# Nanobody variants against a DUF4872 domain-containing protein

The target was a DUF4872 domain-containing protein from Chloroflexota.

Target sequence: MMDEDALRFTLLNAYIFIDATGGAGGGIFRYMFSRFLREAAEITGDARLNESADEFQHIGDKWQEVAEIFKQGWEAADPVAVLAETTAPMMELADLEEAAWTRLRESV

Starting nanobody, numbered sequentially along the chain: QVQLVESGGGLVRTGGSLRLSCAASGSIFGDYIFKWYRQAPGLQREWIATISTKGLIIYASSVEGRFTGSRENEETVYLYLNNLEPEDTAVYYCEVLDKSEKRQYWGQGTQVTVSS

Structure prediction before any mutation:
């Protein structure tokens, strides 16, 4: 059984991992990839890459919203309830990523 | 085999509103991710919005704040077009990704024309 302090640090670590400023996952890689795609569109003249870049930028924004939920959980009165609320948003975010990658794969 | 039916297009004045709909059928599980696109004459297709299986939505920057998507159920989504401008004139397309089959389907599109 995880005690409350361990849960709170787990939520803080999830926030750090996902957040665009400190993480190895989540938002920052989507923003970096979006920027790469915009540059690639300019170089190749393929405007479809700008569509994908805009998609990944907004997916990055949704990752930042999830990061905020984890940060709030670290500070919450009931961190177990906050943790339970993260599953659905993350599963839905995976849907958005699948659709964006599928579209991009078909463009190249 | 998934079939898509788009509807709701038409002619409206600048500042007007429309509701587009996209209904998908043919898969027992209805595990669909929906996307909206538009294509104006002489331009490349533009991504507008993506709607996840449970209704999480992202929008293109060009329409954010004016267009609102919603998911009615597992098989039907809407796109509300508000404060329409002549530059919004286009054929609007629905695309569905059927996650269970790993296949994509496109509708035939619905024309939106915004008069000045």
């Amino acid at each position: 059984m995880m005690d409350e302090d361990a849960l709170r640090f787990t939520l803080l670590n999830a926030y750090i991992f996902i957040d665009a400023t400190g993480g190895a996952g989540g938002g920052i890689f989507r923003y970096m990839f979006s920027r790469f795609l915009r540059e690639a569109a300019e170089i190749t003249g393929d405007a479809r890459l700008n569509e994908s870049a805009d998609e990944f930028q907004h997916i990055g924004d949704k990752w930042q919203e999830v990061a905020e939920i984890f940060k709030q959980g670290w500070e919450a009165a009931d961190p177990v309830a906050v943790l339970a609320e993260t599953t659905a948003p993350m599963m839905e975010l995976a849907d958005l990523e699948e659709a964006a990658w599928t579209r991009l794969r078909e463009s190249v | 085999q998934v079939q898509l039916v788009e509807s709701g297009g038409g002619l409206v004045r600048t500042g007007g509103s429309l509701r587009l709909s996209c209904a998908a059928s043919g898969s027992i599980f209805g595990d669909y991710i929906f996307k909206w696109y538009r294509q104006a004459p002489g331009l490349q297709r533009e991504w507008i919005a993506t709607i996840s299986t449970k209704g999480l939505i992202i929008y293109a920057s060009s329409v954010e704040g004016r267009f609102t998507g919603s998911r009615e159920n597992e098989e039907t989504v809407y796109l509300y077009l508000n404060n329409l401008e002549p530059e919004d004139t286009a054929v609007y397309y629905c695309e569905v990704l059927d996650k269970s089959e790993k296949r994509q389907y496109w509708g035939q599109g619905t024309q939106v024309t915004v008069s000045s």

All structures described here, and all gains, losses and neutral effects, were computed rather than measured.

## T53R

The predicted consequence of T53R, in CDR2 of the binder, was a gain in complex formation. Thr53 had rested against target Asp95, hydrogen-bonding to it through both backbone and side chain. Arg53 kept the packing and the backbone bond and formed a salt bridge, a pairing that plausibly suited this acidic stretch of helix. Elsewhere, binder Thr50 gained a hydrogen bond to target Glu55, Leu56 reached target Leu93, and Lys99 paired with target Glu98. The variant became the parent sequence.

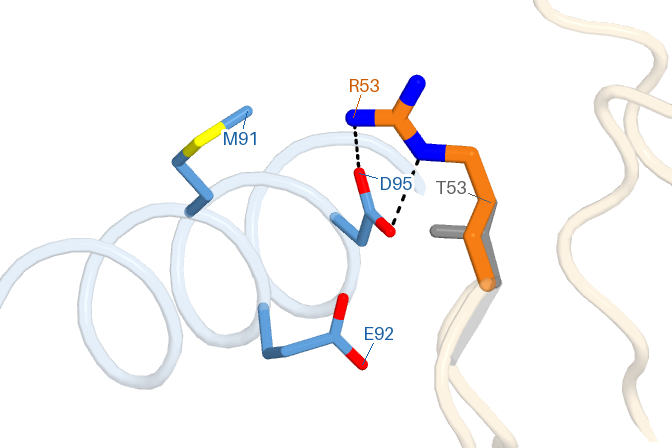
T53R near target Met91, Glu92 and Asp95, with the old side chain in gray, the new one in orange and target residues in blue. Only one of the repeated predictions is pictured each time, with dashes for its possible hydrogen bonds; the discussion ignores those that don't recur across predictions.

## S52K

Predicted affinity was severely compromised by S52K in CDR2. Binder Ser52 had hydrogen-bonded to target Glu92 and nestled against Glu92, Asp95 and Leu96. The variant adopted a different pose, in which Lys52 lay against target Thr21 and bonded to its backbone. Although its charge complemented the original site, lysine was probably too long for the space that serine occupied. The edit was discarded.

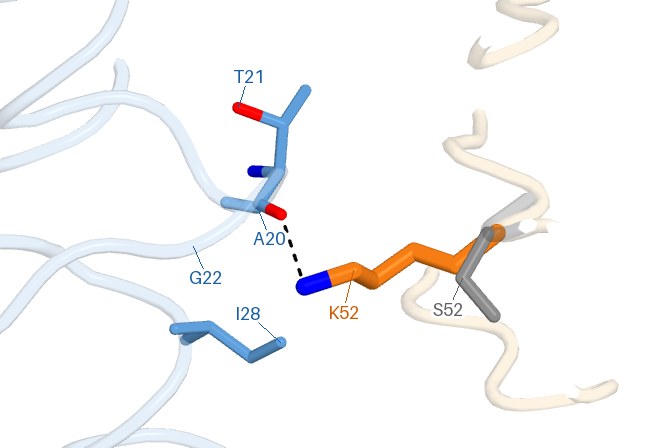
S52K near target Ala20, Thr21, Gly22 and Ile28, with the old binder superimposed on the new pose.

## L97K

When CDR3 was altered by L97K, the binder's modelled grip loosened greatly. Leu97 had packed against target Glu98. A lysine might have been expected to pair with that glutamate, but the variant could not be placed reliably on the target, leaving no contacts to interpret. The result suggested that nonpolar packing mattered more here than an added positive charge. Leu97 was retained.

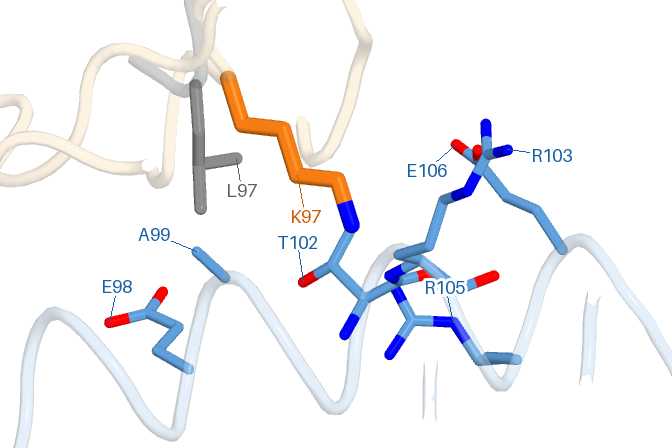
L97K near target Glu98, Ala99, Thr102, Arg103, Arg105 and Glu106, with the variant superimposed on the earlier design's pose.

## L97F

The computed effect of L97F on binding was unfavorable. Whereas binder Leu97 had leaned on target Glu98, Phe97 also reached Ala99 and Thr102. Binder Ile33, Tyr37 and Gln44 gained packing as well. In CDR2, however, Ser52 and Arg53 no longer packed against target Asp95, and Arg53 lost its backbone hydrogen bond there. The larger ring may have shifted the binder away from these more valuable contacts. The parent sequence was unchanged.

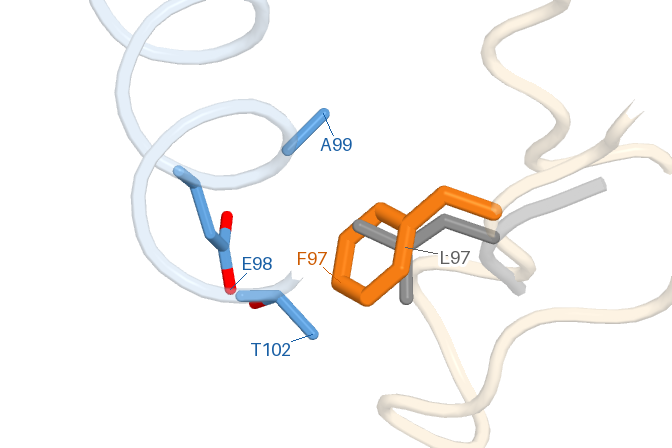
L97F beside target Glu98, Ala99 and Thr102.

## K35W

By the model's reckoning, the CDR1 variant K35W was a stronger binder than the parent sequence. Lys35 had formed a salt bridge with target Glu55 and a hydrogen bond to the backbone of Ala99. Trp35 gave up both and lay against target Ala99, Thr102 and Arg103. The hydrogen bond from binder Thr50 to target Glu55 also disappeared, as did the packing of Gln104 on target Thr102. Covering this patch of helix with a broad indole ring apparently outweighed those losses. K35W was carried forward with T53R.

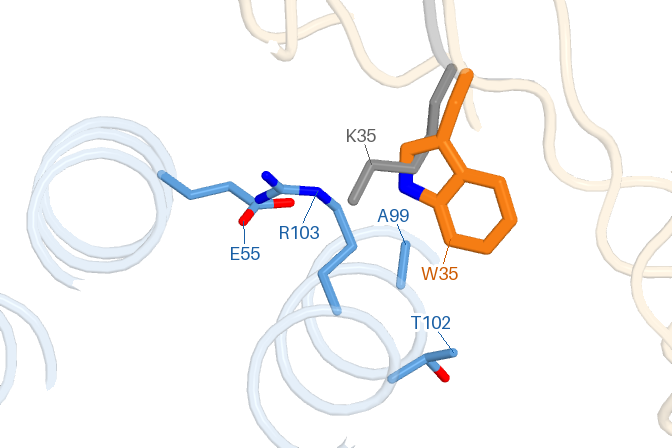
K35W among target Glu55, Ala99, Thr102 and Arg103.

## L56M

For complex formation, L56M in CDR2 brought a predicted gain. Binder Leu56 had packed against target Lys62, Glu92, Leu93 and Leu96. Met56 preserved these contacts, extended to Pro89 and added a backbone hydrogen bond to Glu92. Framework residues Tyr37 and Trp47 also settled against target Arg103 and Asp54, respectively. The longer, unbranched side chain probably fitted this partly nonpolar surface more closely. The parent sequence now carried K35W, T53R and L56M.

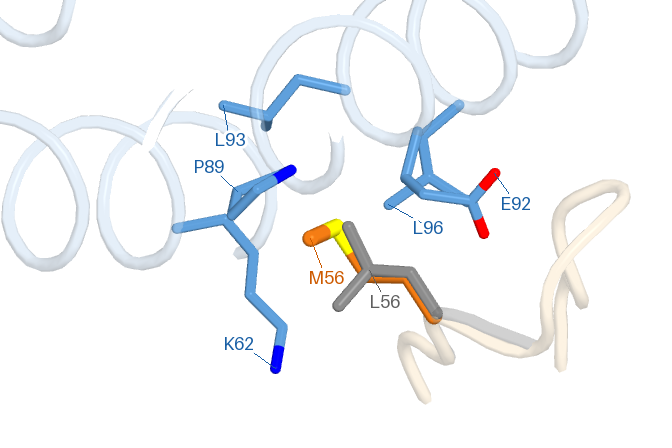
L56M among target Lys62, Pro89, Glu92, Leu93 and Leu96.

## R53K

With R53K, computed affinity was heavily compromised. Binder Lys53 kept the backbone hydrogen bond to target Asp95 but reproduced neither the salt bridge nor the packing of Arg53. New contacts from binder Thr50 to target Glu55 and from Lys99 to target Glu98 did not compensate. Positive charge alone thus seemed insufficient, perhaps because the flat guanidinium group of arginine met the carboxylate in a geometry that lysine did not match. Arg53 was kept.

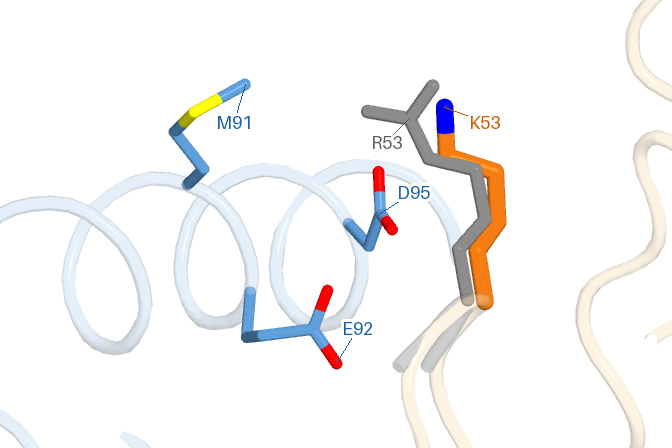
R53K near target Met91, Glu92 and Asp95.

## R53Y

Altering the same CDR2 position by R53Y greatly loosened the predicted grip. Tyr53 retained only the backbone hydrogen bond to target Asp95, and its ring replaced neither the packing nor the salt bridge. In the binder framework, Trp47 moved its packing from target Asp54 to Glu51, while Ser61 lost its backbone bond to Asp54 and its hydrogen bond to His58. Thr50 gained a bond to target Glu55. Failure of the side chain to engage Asp95 was again a likely cause, and the variant was set aside.

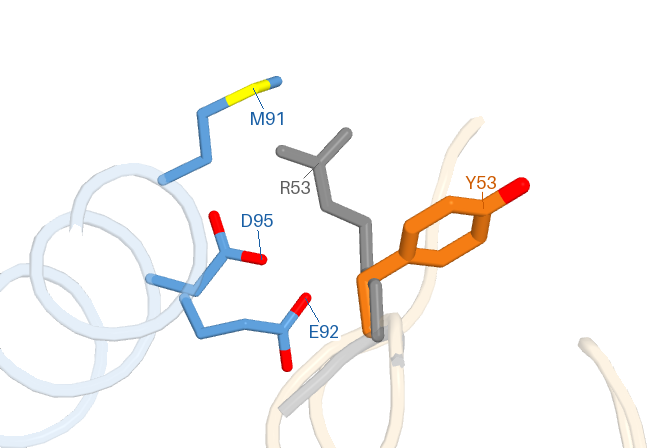
R53Y near target Met91, Glu92 and Asp95.

## L97A

L97A in CDR3 had a strongly unfavorable effect on modelled binding. The packing of binder Leu97 against target Glu98 vanished, and Ala97 only grazed Thr102. Binder Arg53 gained a salt bridge with target Glu98, but Lys99 lost its bridge to target Asp95 and Met56 its backbone bond to target Glu92. Taken with the lysine and phenylalanine variants, this pointed to a need for a nonpolar side chain of intermediate size. Leu97 stayed in place.

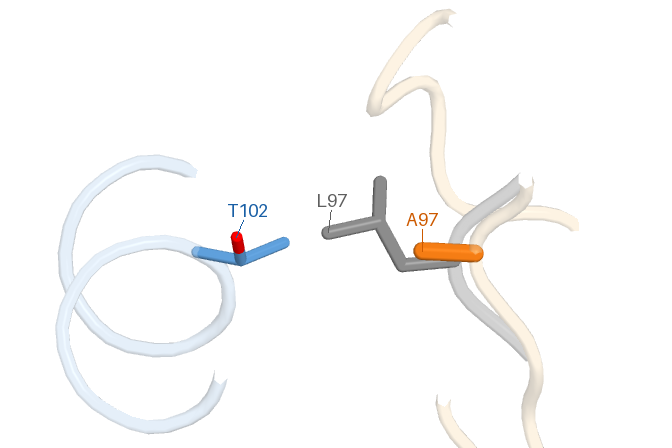
L97A near target Thr102, with the old binder superimposed on the new pose.

## Y59D

The model rated the CDR2 variant Y59D a much weaker binder than the parent sequence. Tyr59 had hydrogen-bonded to target His58 through its backbone, and Asp59 did the same, while binder Thr50 gained a bond to target Glu55. These contacts did not explain the decline. An extra negative charge near an acidic target, or loss of the ring's support for the binder's own fold, may have contributed. The edit was not adopted.

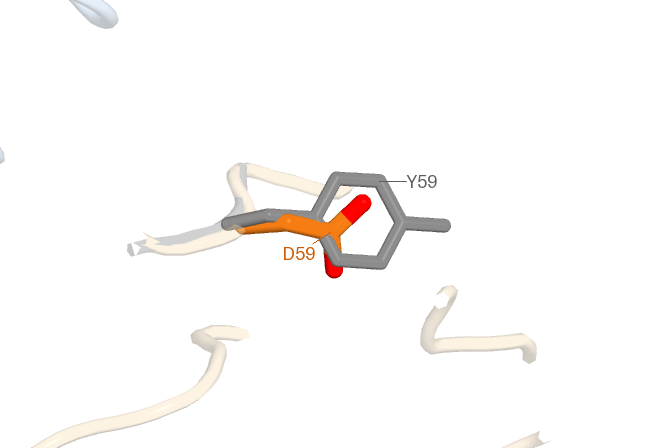
W35-bearing binder at the Y59D edit, with no target residue close enough to be drawn.

## W35K

Returning to the original CDR1 residue with W35K led to a predicted loss in complex formation. Lys35 recovered the salt bridge with target Glu55 and the bond to the Ala99 backbone, but gave up the tryptophan's packing across Ala99, Thr102 and Arg103. Binder Tyr37 lost a hydrogen bond to target Arg103, and Trp47 and Ile58 lost packing on target Asp54 and Glu55, respectively, although Lys99 gained packing on target Glu98. The preference for tryptophan therefore held with Met56 present, and Trp35 was retained.

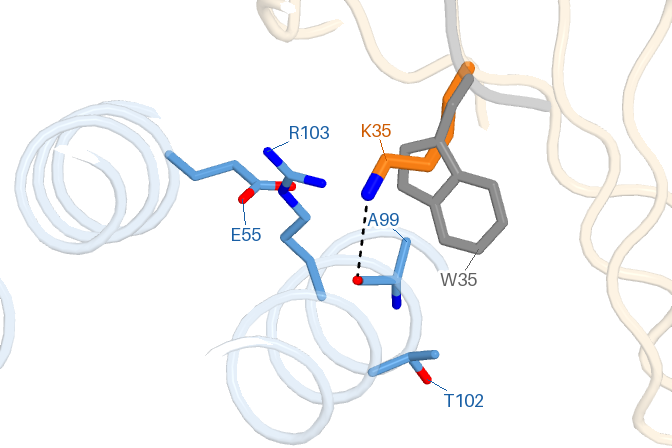
W35K among target Glu55, Ala99, Thr102 and Arg103.

## K54D

Modelled affinity was sharply compromised by K54D in CDR2. Binder Lys54 had rested against target Glu92 and hydrogen-bonded to it through the backbone. With Asp54 in the binder, no dependable arrangement of the complex emerged. The charge reversal would have placed a carboxylate beside Glu92 and near Asp95 of the target, so repulsion was a reasonable, though unconfirmed, explanation. The parent sequence was kept.

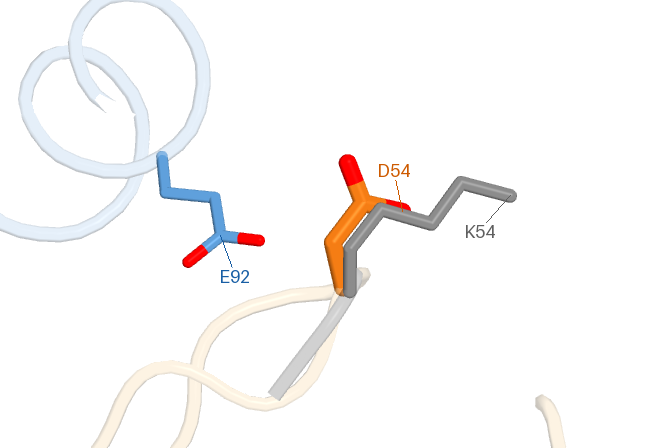
K54D near target Glu92.

## K54R

When the binder was altered by K54R, its predicted grip remained about as it was. Arg54 reproduced both the backbone hydrogen bond and the packing that Lys54 had made with target Glu92. Unlike its neighbor at position 53, this CDR2 site appeared to accept either basic residue, consistent with a main-chain bond in surroundings that suited positive charge. With no clear advantage, the edit was not carried forward.

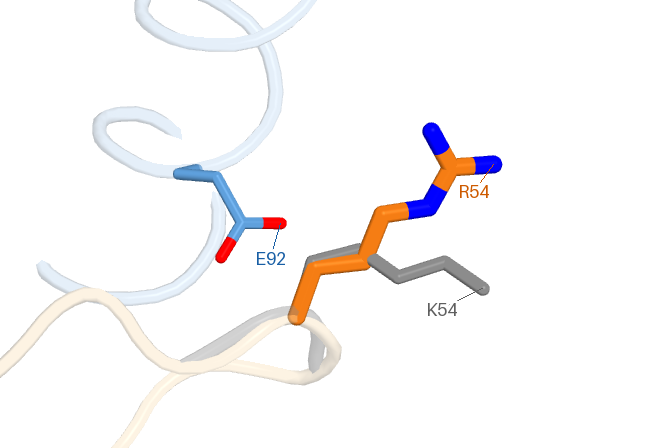
K54R near target Glu92.

## R53L

The effect of R53L on binding was computed to be highly unfavorable. Binder Leu53 still packed against target Asp95, but the salt bridge and the backbone hydrogen bond of Arg53 were both lost. Framework Trp47 gained packing on target Glu51. A purely nonpolar side chain offered the carboxylate no bonding partner, which suggested that packing alone could not sustain this part of CDR2. Arg53 remained in the parent sequence.

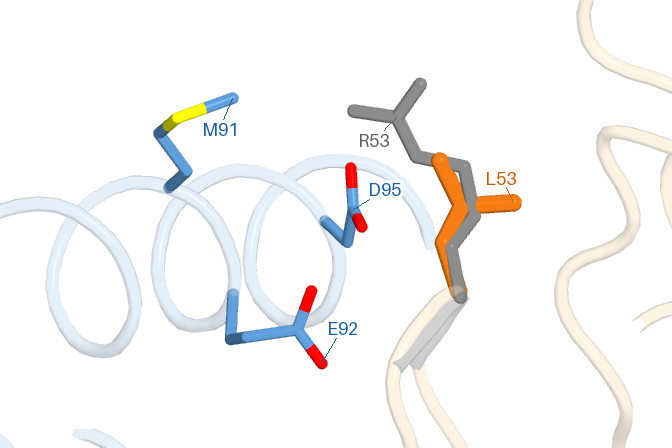
R53L near target Met91, Glu92 and Asp95.

## S52W

According to the model, the S52W variant bound far more weakly than the parent sequence. Binder Ser52 had fitted closely against target Glu92, Asp95 and Leu96, hydrogen-bonding to Glu92, whereas the tryptophan variant yielded no trustworthy binding mode. Two large and chemically different replacements had now disrupted the pose, so limited room at this CDR2 position was the simplest inference. Loss of the serine hydroxyl may also have mattered. The edit was discarded.

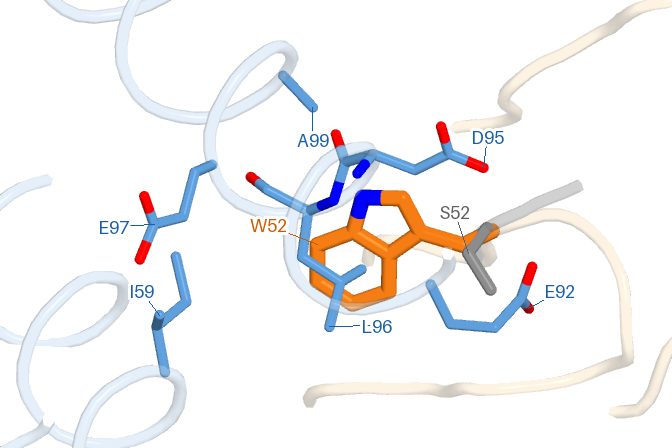
S52W near target Ile59, Glu92, Asp95, Leu96, Glu97 and Ala99, with the variant superimposed on the earlier design's pose.

## I57M

I57M in CDR2 made essentially no difference to predicted complex formation. Binder Ile57 had only brushed target Lys62, and Met57 did likewise. Although it lay between the closely packed Met56 and Ile58, this side chain seemed to contribute little to the interface, which would explain why another nonpolar residue served equally well. Ile57 was kept.

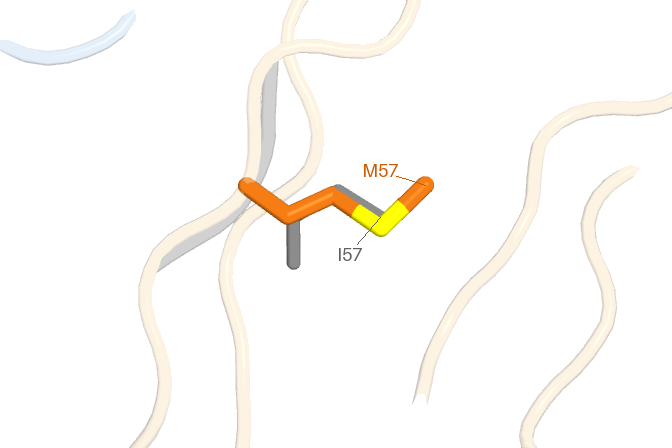
I57M, with no target residue close enough to be drawn.

## Q104Y

Predicted affinity was compromised by Q104Y in CDR3. Binder Gln104 had hydrogen-bonded to target Glu106, whereas Tyr104 bonded to and packed against target Thr102. At the same time, binder Trp35 lost its packing on Thr102, Tyr37 on target Arg103, and Leu97 on target Glu98. As with L97F, an aromatic ring in CDR3 appeared to make its own contacts at the expense of established ones. The parent sequence was unchanged.

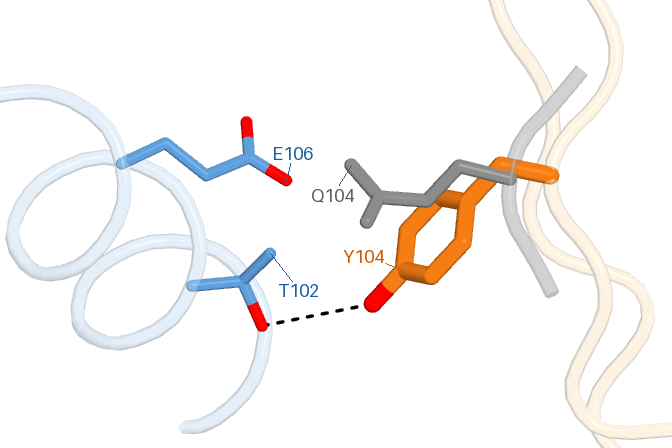
Q104Y beside target Thr102 and Glu106.

## R53S

Alteration of CDR2 by R53S loosened the binder's modelled grip. Ser53 hydrogen-bonded to target Asp95 through backbone and side chain, as the original threonine had, but lacked the salt bridge and packing of Arg53. Binder Lys99 gained packing on target Asp95 and lost its bridge to Glu98, while Tyr37 and Ile58 lost packing on target Arg103 and Glu55, respectively. The decline was smaller than with lysine, tyrosine or leucine, possibly because the hydroxyl still gave Asp95 a polar partner. Arg53 was retained.

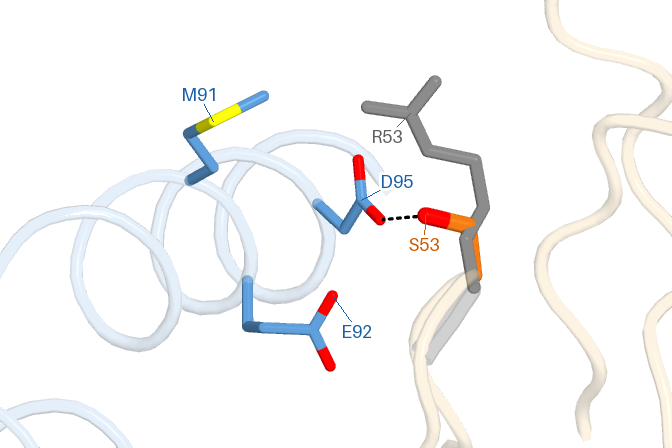
R53S near target Met91, Glu92 and Asp95.

## Resulting design

The best design overall combined K35W, T53R and L56M. It was predicted to bind far better than the starting nanobody, and its interface was modelled with confidence.

Final sequence: QVQLVESGGGLVRTGGSLRLSCAASGSIFGDYIFWWYRQAPGLQREWIATISRKGMIIYASSVEGRFTGSRENEETVYLYLNNLEPEDTAVYYCEVLDKSEKRQYWGQGTQVTVSS

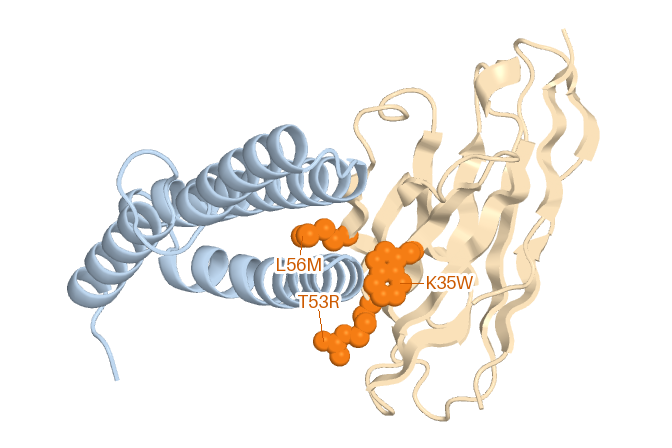
The whole final complex, with the target in pale blue, the binder in pale orange and the side chains that differ from the start as orange spheres.

## What the predictions favor

The predictions favored a binder whose CDR2 sat closely on the helical surface around target Glu92, Asp95 and Leu96. This called for a small serine at binder position 52, arginine at 53 to pair with Asp95, and lysine or arginine at 54 beside Glu92. Methionine at 56 covered the surface around target Pro89, Leu93 and Leu96. Binder Ile58, packed against target Glu55, His58, Ile59, Lys62 and Leu96, was never varied, and neighboring position 57 accepted either isoleucine or methionine.

Outside CDR2, the model preferred tryptophan at binder position 35 over target Ala99, Thr102 and Arg103, even at the cost of a salt bridge. It also favored leucine at 97 against target Glu98 and glutamine at 104 near target Glu106. Binder Lys99, bridging target Asp95 and Glu98, and framework Tyr37, Trp47 and Ser61 supported the interface but were not tested.

The computed results argued against large side chains at binder position 52, aspartate at 54 or 59, and any side chain at 53 that left Asp95 without a polar bond. They also disfavored alanine or lysine at 97, and aromatic rings at 97 or 104, where new contacts came with the loss of existing ones.